User: The target is an interleukin-8-like protein from Trochilidae.

Target sequence: MSPHLRLLLLLLAAALCQGAGELRCRCLQTVSEVIPPRRLARLELVPEGPHCAVPEVIATTKRGQTICLSPAAPWVKLMVSRVLSSPRKQL

Starting nanobody, numbered sequentially like the target: QVQLVESGGGVVQPGRSLRLSCAASGSIYSFLEVGWYRQAPGKQRELVASIIIVIGEINYADSVKGRFTISRDNSKNTMYLQMNSLKPEDTAVYYCYAVVRKTVDFLGLDLKDYWGQGTQVTVSS

This is the structural model for those sequences.
């Protein structure tokens, strides 16, 4: 086995391990259906990072249910933008 | 924890361009939002441009749309503001900011904002 093939195989193994880390995203699937904001208690915003290459928007309902929302859904974008802009813009 | 350092400000003539840089110290934290504010003498601080990272939204003040472009380079922990066609009314201290917060409670918000020290941009003949 040539030294170059061994190096290539090691690089491929490292890439596969990194891919497995990306499979550790908290959300397996997302919901785009509108959920009235009054039913939500919390919103956790998780940007992309080393272990998950996609951003995640995770809502907790007032009854404690965890729901993954699509960051691409227009209603989710509006809600996130409003929440983030409200407390800081007047300082 | 997080330190932001602006650079690239200066004195330029109208119509010229400047590129501001904002470097973050240490390891990249998970930022929810990054952006630029500016404050002219005697005026309130105003938003210039922002990136809401988790939803991929970029916002600009109306006064800079089409002239300014915000961007970031994650490999260098740096964000940029490209300022083209500068006008005297763009004269201000420019501040970069970053928001580090993963959880938002609808009854209240607990955000941690980091701000740079500011860099002066002066546009005059």
């Amino acid at each position: 086995m040539s030294p170059h093939l061994r190096l290539l195989l090691l690089l491929l193994a490292a890439a596969l391990c990194q891919g497995a880390g990306e499979l550790r995203c908290r959300c397996l699937q997302t919901v785009s259906e509108v959920i009235p904001p009054r039913r939500l208690a919390r919103l956790e915003l998780v940007p992309e990072g080393p272990h998950c290459a996609v951003p995640e928007v995770i809502a907790t309902t007032k009854r404690g249910q965890t729901i993954c929302l699509s960051p691409a859904a227009p209603w989710v974008k509006l809600m996130v933008s409003r929440v983030l802009s409200s407390p800081r813009k007047q300082l | 924890q997080v330190q932001l350092v602006e650079s690239g400000g200066g004195v330029v003539q109208p119509g010229r361009s400047l590129r501001l840089s904002c470097a973050a110290s240490g390891s990249i934290y998970s930022f929810l939002e990054v952006g630029w504010y500016r404050q002219a003498p005697g005026k309130q601080r105003e938003l210039v441009a922002s990136i809401i990272i988790v939803i991929g939204e970029i916002n600009y003040a109306d006064s800079v749309k089409g002239r300014f472009t915000i961007s970031r380079d994650n490999s260098k922990n740096t964000m940029y503001l490209q300022m083209n066609s500068l006008k005297p009314e763009d004269t201000a201290v420019y501040y970069c900011y970053a928001v580090v917060r993963k959880t938002v409670d609808f009854l209240g918000l607990d955000l941690k904002d980091y701000w740079g020290q500011g860099t002066q941009v002066t546009v005059s003949s």

Advisor: All structures and binding effects discussed here are computational predictions, not measurements.

User: Can you tell me whether binding gets worse or better with the binder mutations I55->Q, V104->A, F106->S and D113->S?

Advisor: Worse, by prediction, so the start remains the incumbent. Its I55 packs against target K77 and V80, V104 and F106 form backbone hydrogen bonds with target L43 and A41, and D113 pairs with target R88. The variant has no reliable pose. Lost hydrophobic surface and charge could both matter, but the mutations cannot be judged separately.

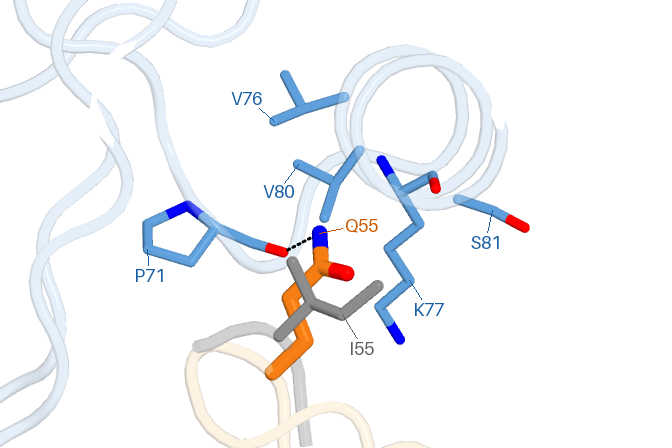
I55->Q near target K77 and V80, with the old side chain gray, the new one orange and target residues blue. These views use one predicted model apiece and draw its polar contacts as dashes; a bond that most other predictions lack is treated as absent in the text.

User: What does L32->Y do to the binder's affinity?

Advisor: It lowers predicted affinity and is dropped. L32, in CDR1, rests on target L45 and L84. Tyrosine yields no trustworthy placement, perhaps because its rigid ring fits poorly between those leucines.

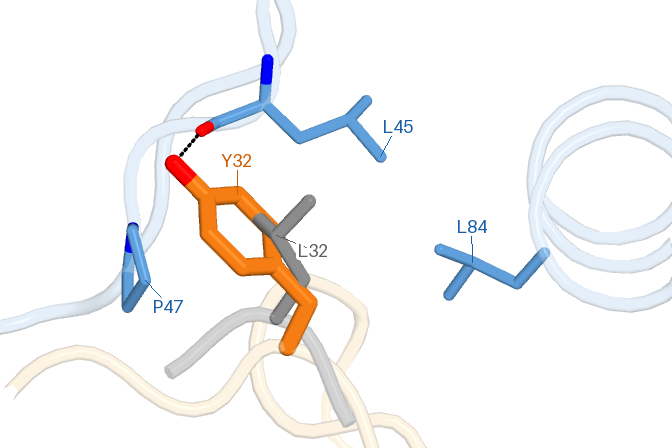
L32->Y with target L45, P47 and L84.

User: Verdict on V54->F, E57->W, Y97->E and L109->M?

Advisor: Detrimental, as modelled, and none is kept. In the incumbent, V54 packs on target L45, E57 hydrogen-bonds to target S81, Y97 grazes target R88, and L109 lies against target V83. The new aromatics might crowd the CDR2 face, but without a dependable pose the cause stays open.

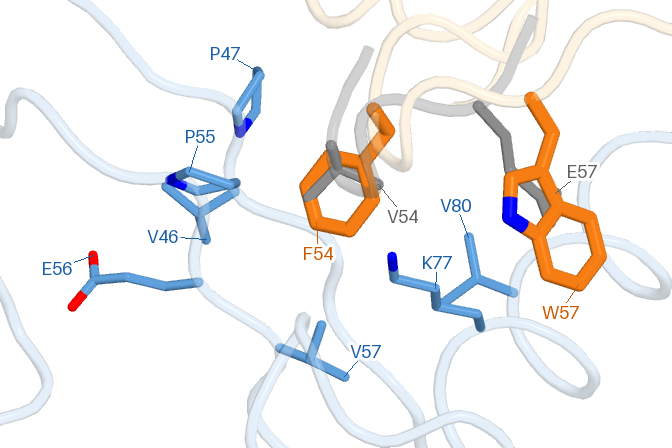
V54->F and E57->W near target P47, P55, K77 and V80.

User: Tell me what V54->W does to affinity.

Advisor: It lowers computed affinity sharply, so the valine stays. Its small branched side chain sits against target L45, while the tryptophan variant cannot be placed with confidence. I infer that this spot has little room for a bulky ring.

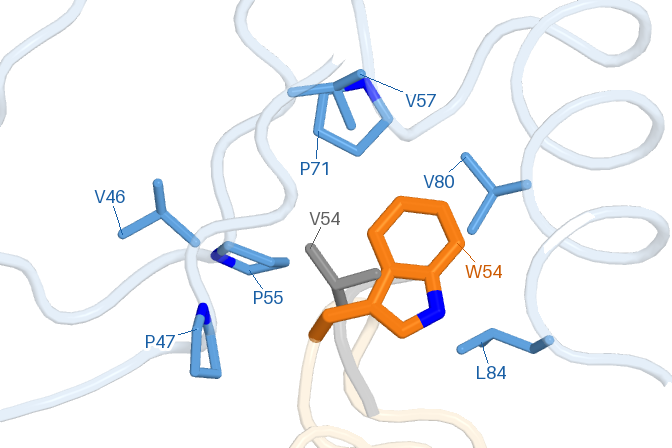
V54->W among target V46, P47, P55 and V57.

User: Does binding get worse or better with V104->Y?

Advisor: Most likely neither, and the incumbent stands. V104, in CDR3, packs on target L43 and pairs with its backbone. Tyrosine keeps the packing, reaches target E44 and makes a backbone hydrogen bond to target R42 instead. Binder L109 gains target L45 while F106 loses target M79, so the exchanges seem to cancel.

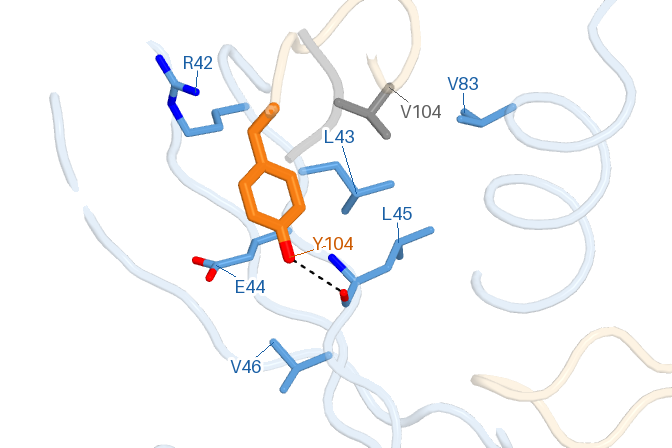
V104->Y beside target R42, L43 and E44.

User: What do E33->P, E57->D, D105->I and F106->Y do to affinity?

Advisor: They reduce predicted affinity and are discarded. Proline cannot make E33's salt bridge to target R88, and aspartate has less reach than E57, which bonds to target S81. D105 only brushes target A41, whereas F106 covers target L40 through L43 and M79. No credible pose emerges to show which change matters.

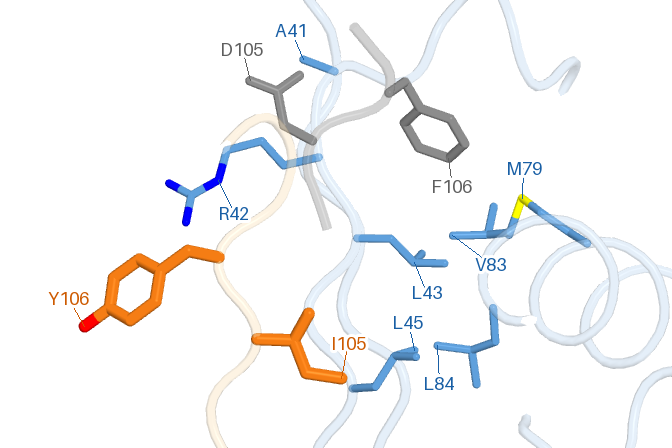
F106->Y and D105->I, laid onto the earlier design's pose, near target A41, R42, L43 and M79.

User: Verdict on F31->P?

Advisor: Neutral in the prediction, so it is not adopted. Both phenylalanine and proline merely skim target P47. Tolerance of such different side chains suggests that this CDR1 position contributes little.

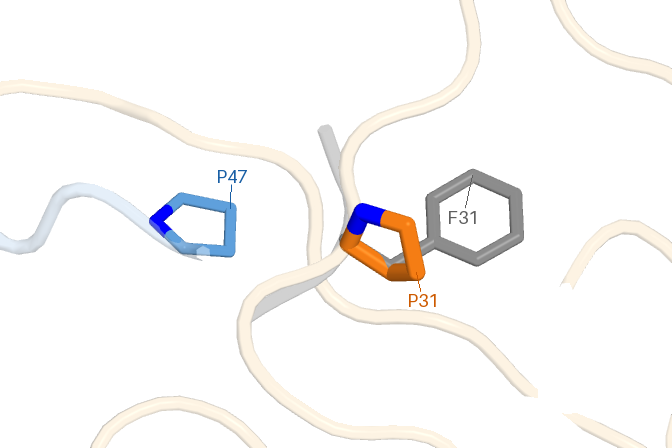
F31->P next to target P47.

User: Tell me what L32->W does to affinity.

Advisor: It lowers modelled affinity, and leucine is retained. The packing on target L45 and L84 gives way to an uncertain pose, as with tyrosine. Tryptophan is amply hydrophobic, so size or shape is the likelier problem.

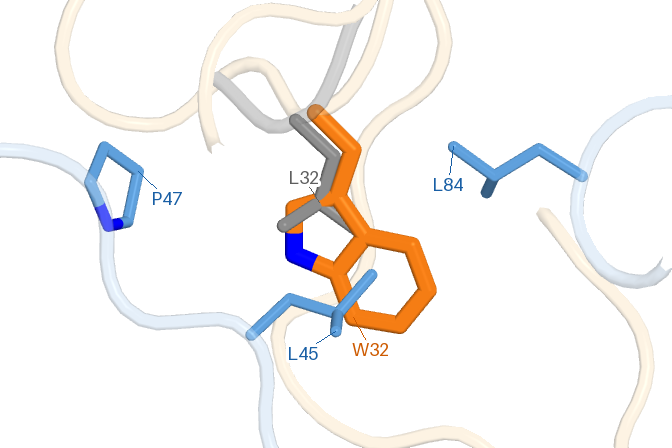
L32->W with target L45, P47 and L84.

User: Can you tell me whether binding gets worse or better with F106->Y and D113->E?

Advisor: Most likely neither, leaving the incumbent in place. Y106 keeps only target L40 from phenylalanine's broad footprint, and E113 trades the salt bridge with target R88 for glancing contact. Binder V104 stops packing on target L43, while L32 picks up target P47. Such losses at little predicted cost suggest these CDR3 contacts are dispensable.

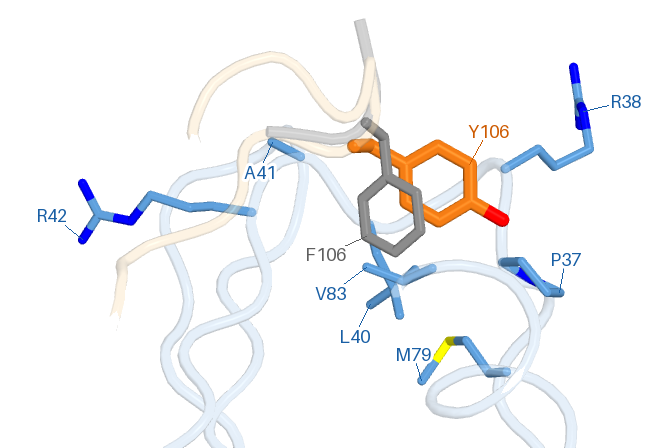
F106->Y near target L40, A41, R42 and M79.

User: What do L32->D, I52->F, I55->L and L109->V do to affinity?

Advisor: Predicted affinity falls steeply, and all are rejected. The original residues pack on the target: L32 on L45 and L84, I52 on S81, I55 on K77 and V80, and L109 on V83. The variant has no reliable pose. A carboxylate between leucines is a plausible culprit, though this round does not isolate it.

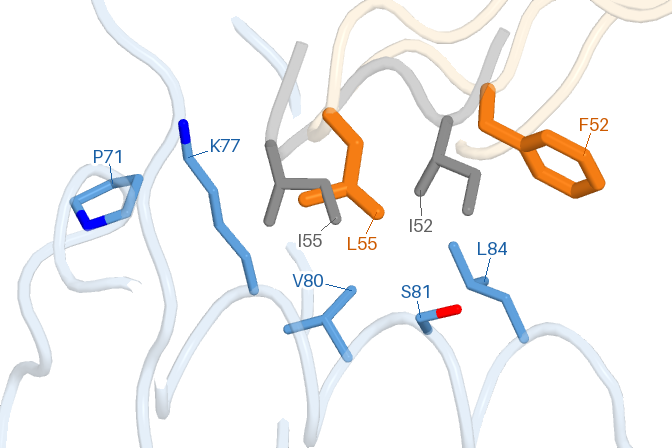
I55->L and I52->F near target K77, V80 and S81.

User: Verdict on I55->V?

Advisor: Beneficial, by prediction, making this the new incumbent. Valine preserves isoleucine's packing on target K77 and V80 and its backbone hydrogen bond to K77, and adds target P71. Binder E57 gains a salt bridge with target K77, while V104 loses its backbone bond to target L43. The shorter side chain may let CDR2 settle more snugly against the helix.

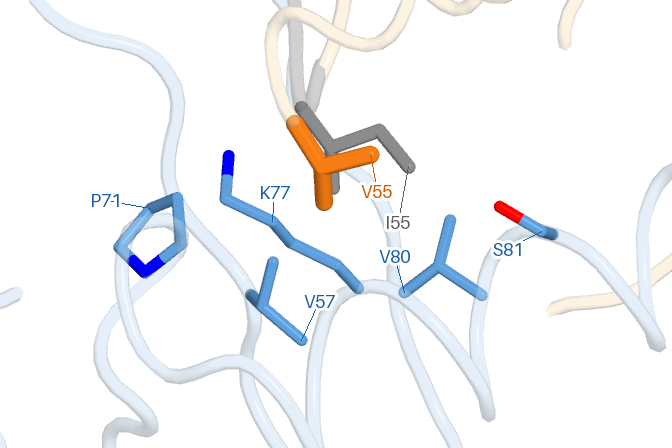
I55->V among target P71, K77 and V80.

User: Tell me what Y29->W, L32->E, E33->D and F106->I do to affinity.

Advisor: They lower computed affinity greatly, so none carries forward. In the incumbent, Y29 lies on target G49 and P50, and L32 on target L45, P47 and L84. E33 just grazes target L84, and F106 target A41 and R42. With no convincing pose I can only suspect the charge at 32, again facing a nonpolar patch.

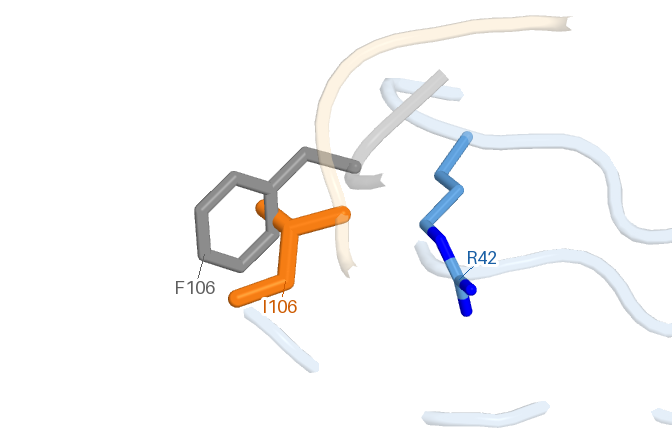
F106->I, laid onto the earlier design's pose, near target R42.

User: Does binding get worse or better with V54->S?

Advisor: Much worse, most likely, and valine stays. It packs on target L45 and P55, whereas the smaller, polar serine leaves the pose undetermined. Since tryptophan also fares badly, the site appears to need a compact hydrophobic group.

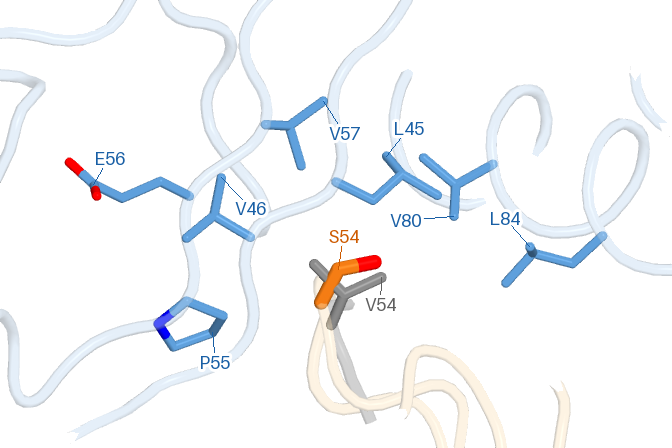
V54->S near target L45, P55 and V57.

User: What do I28->S, E33->L, I53->R and T103->R do to affinity?

Advisor: They raise predicted affinity, and all four join the incumbent. L33 packs on target L84, which glutamate hardly reached. I53 only brushed target E48 and P55, but R53 lies along target P47, forms a salt bridge with E48 and hydrogen-bonds to its backbone. Binder V54 also gains target P47. Positions 28 and 103 make no lasting contact before or after. The better-matched chemistry at 33 and 53 probably explains the gain, though neither is tested alone.

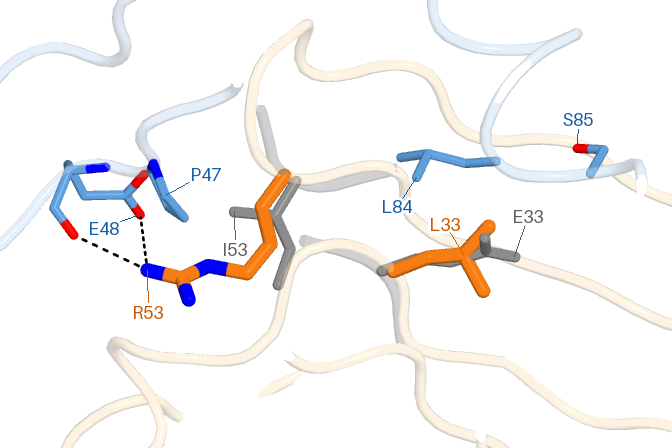
I53->R and E33->L with target P47, E48 and L84.

User: Verdict on E57->Y and F106->Y?

Advisor: Detrimental, as computed, so both are dropped. Y57 packs on target S81, where glutamate lightly touched K77 and S81. Y106 packs on target R42, where phenylalanine no longer had a steady contact. The added contacts do not explain the decline.

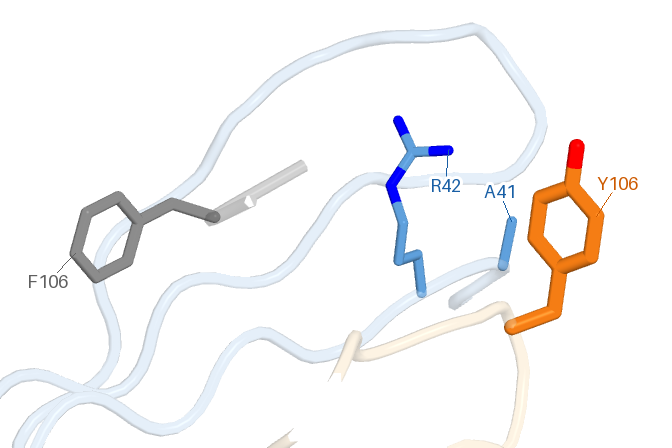
F106->Y, with the old binder laid onto the new pose, near target A41 and R42.

User: Tell me what E57->S and L107->G do to affinity.

Advisor: They raise modelled affinity, giving a new incumbent. S57 only skims target K77, no longer S81, and G107 brushes target R42 and E44, where leucine had no stable contact. The larger change is a shifted pose: binder Y97 hydrogen-bonds to target K89, V99 and L111 pack against that lysine, and Y29 leaves target P50. Less bulk or a more flexible CDR3 may allow this, but neither mutation can take sole credit.

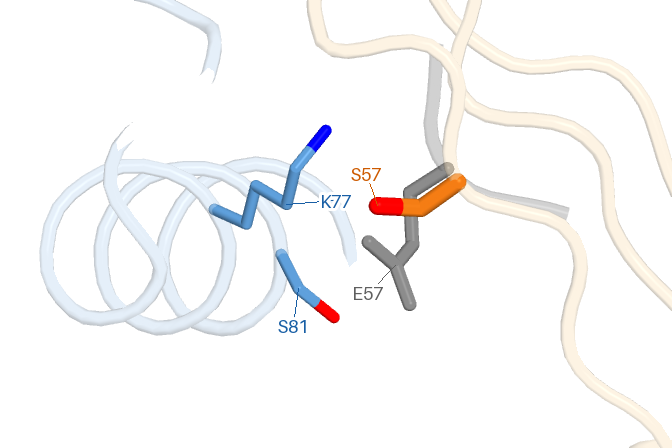
E57->S near target K77 and S81.

User: Can you tell me whether binding gets worse or better with L32->M, I52->H, R53->S and R101->D?

Advisor: Far worse, by prediction, and the incumbent holds. The mutations alter L32's fit on target L45, P47 and L84 and I52's on target S81. They also remove R53, the partner of target E48, and R101, which bonds to the target's L45 backbone and packs on V46. No dependable pose results. Losing both arginines beside an acidic stretch may hurt, but the effects are entangled.

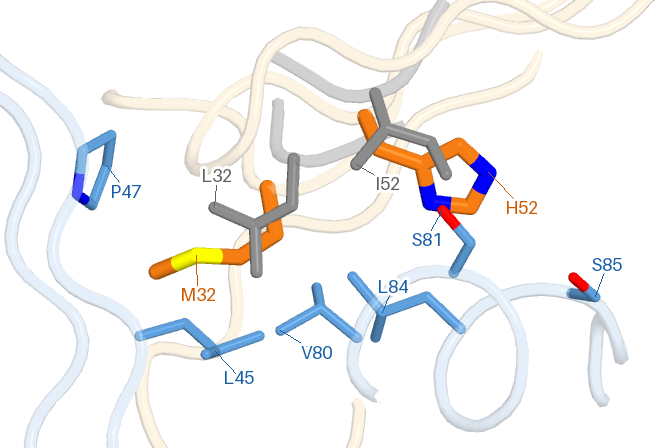
L32->M and I52->H near target L45, P47, S81 and L84.

User: What does L32->S do to affinity?

Advisor: It lowers predicted affinity sharply and is not kept. Leucine packs on target L45, P47 and L84, but serine only grazes the latter two. The pose moves, and binder Y97, V99 and L111 all lose target K89. This suggests that L32 anchors the orientation of the whole binder.

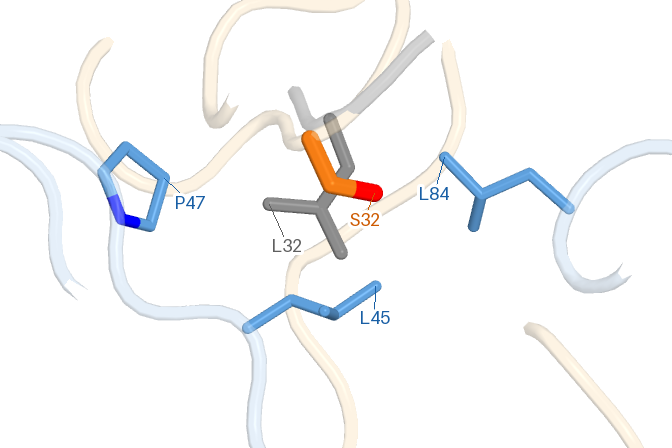
L32->S with target L45, P47 and L84.

User: Which design is best overall?

Advisor: The one carrying I28->S, E33->L, I53->R, I55->V, E57->S, T103->R and L107->G. It is predicted to bind far better than the start, with moderate confidence in the modelled interface.

Its sequence: QVQLVESGGGVVQPGRSLRLSCAASGSSYSFLLVGWYRQAPGKQRELVASIIRVVGSINYADSVKGRFTISRDNSKNTMYLQMNSLKPEDTAVYYCYAVVRKRVDFGGLDLKDYWGQGTQVTVSS

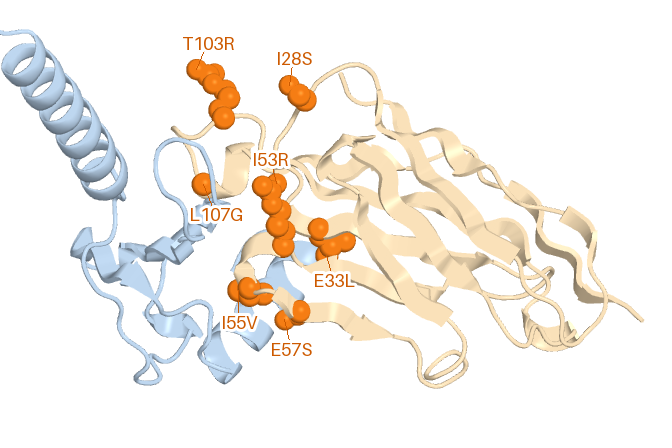
The whole final complex, with the target pale blue, the binder pale orange and side chains that differ from the start as orange spheres.

User: What does this target want from a binder?

Advisor: The predictions favor moderately sized aliphatic side chains on the target's nonpolar patch. Binder L32 covers target L45, P47 and L84, supported by L33 on L84 and V54 on L45 and P47. V55 fits against target P71, K77 and V80, with I52 on S81. Single mutations back the choices at 32, 54 and 55.

Around that core, the favored design matches the target's charges and backbone: R53 pairs with target E48, R101 bonds to the backbone of target L45, and Y97, V99, L111 and D113 surround target K89, with D113 forming a salt bridge. These assignments, like the small residues at 57 and 107, rest on modelled contacts and grouped mutations, so they are less certain.

The predictions argue against large aromatics or serine at 32 and 54, and probably against acids at 32. Aromatics at 31, 104 and 106 show no clear benefit, and extra contacts alone do not ensure better predicted binding.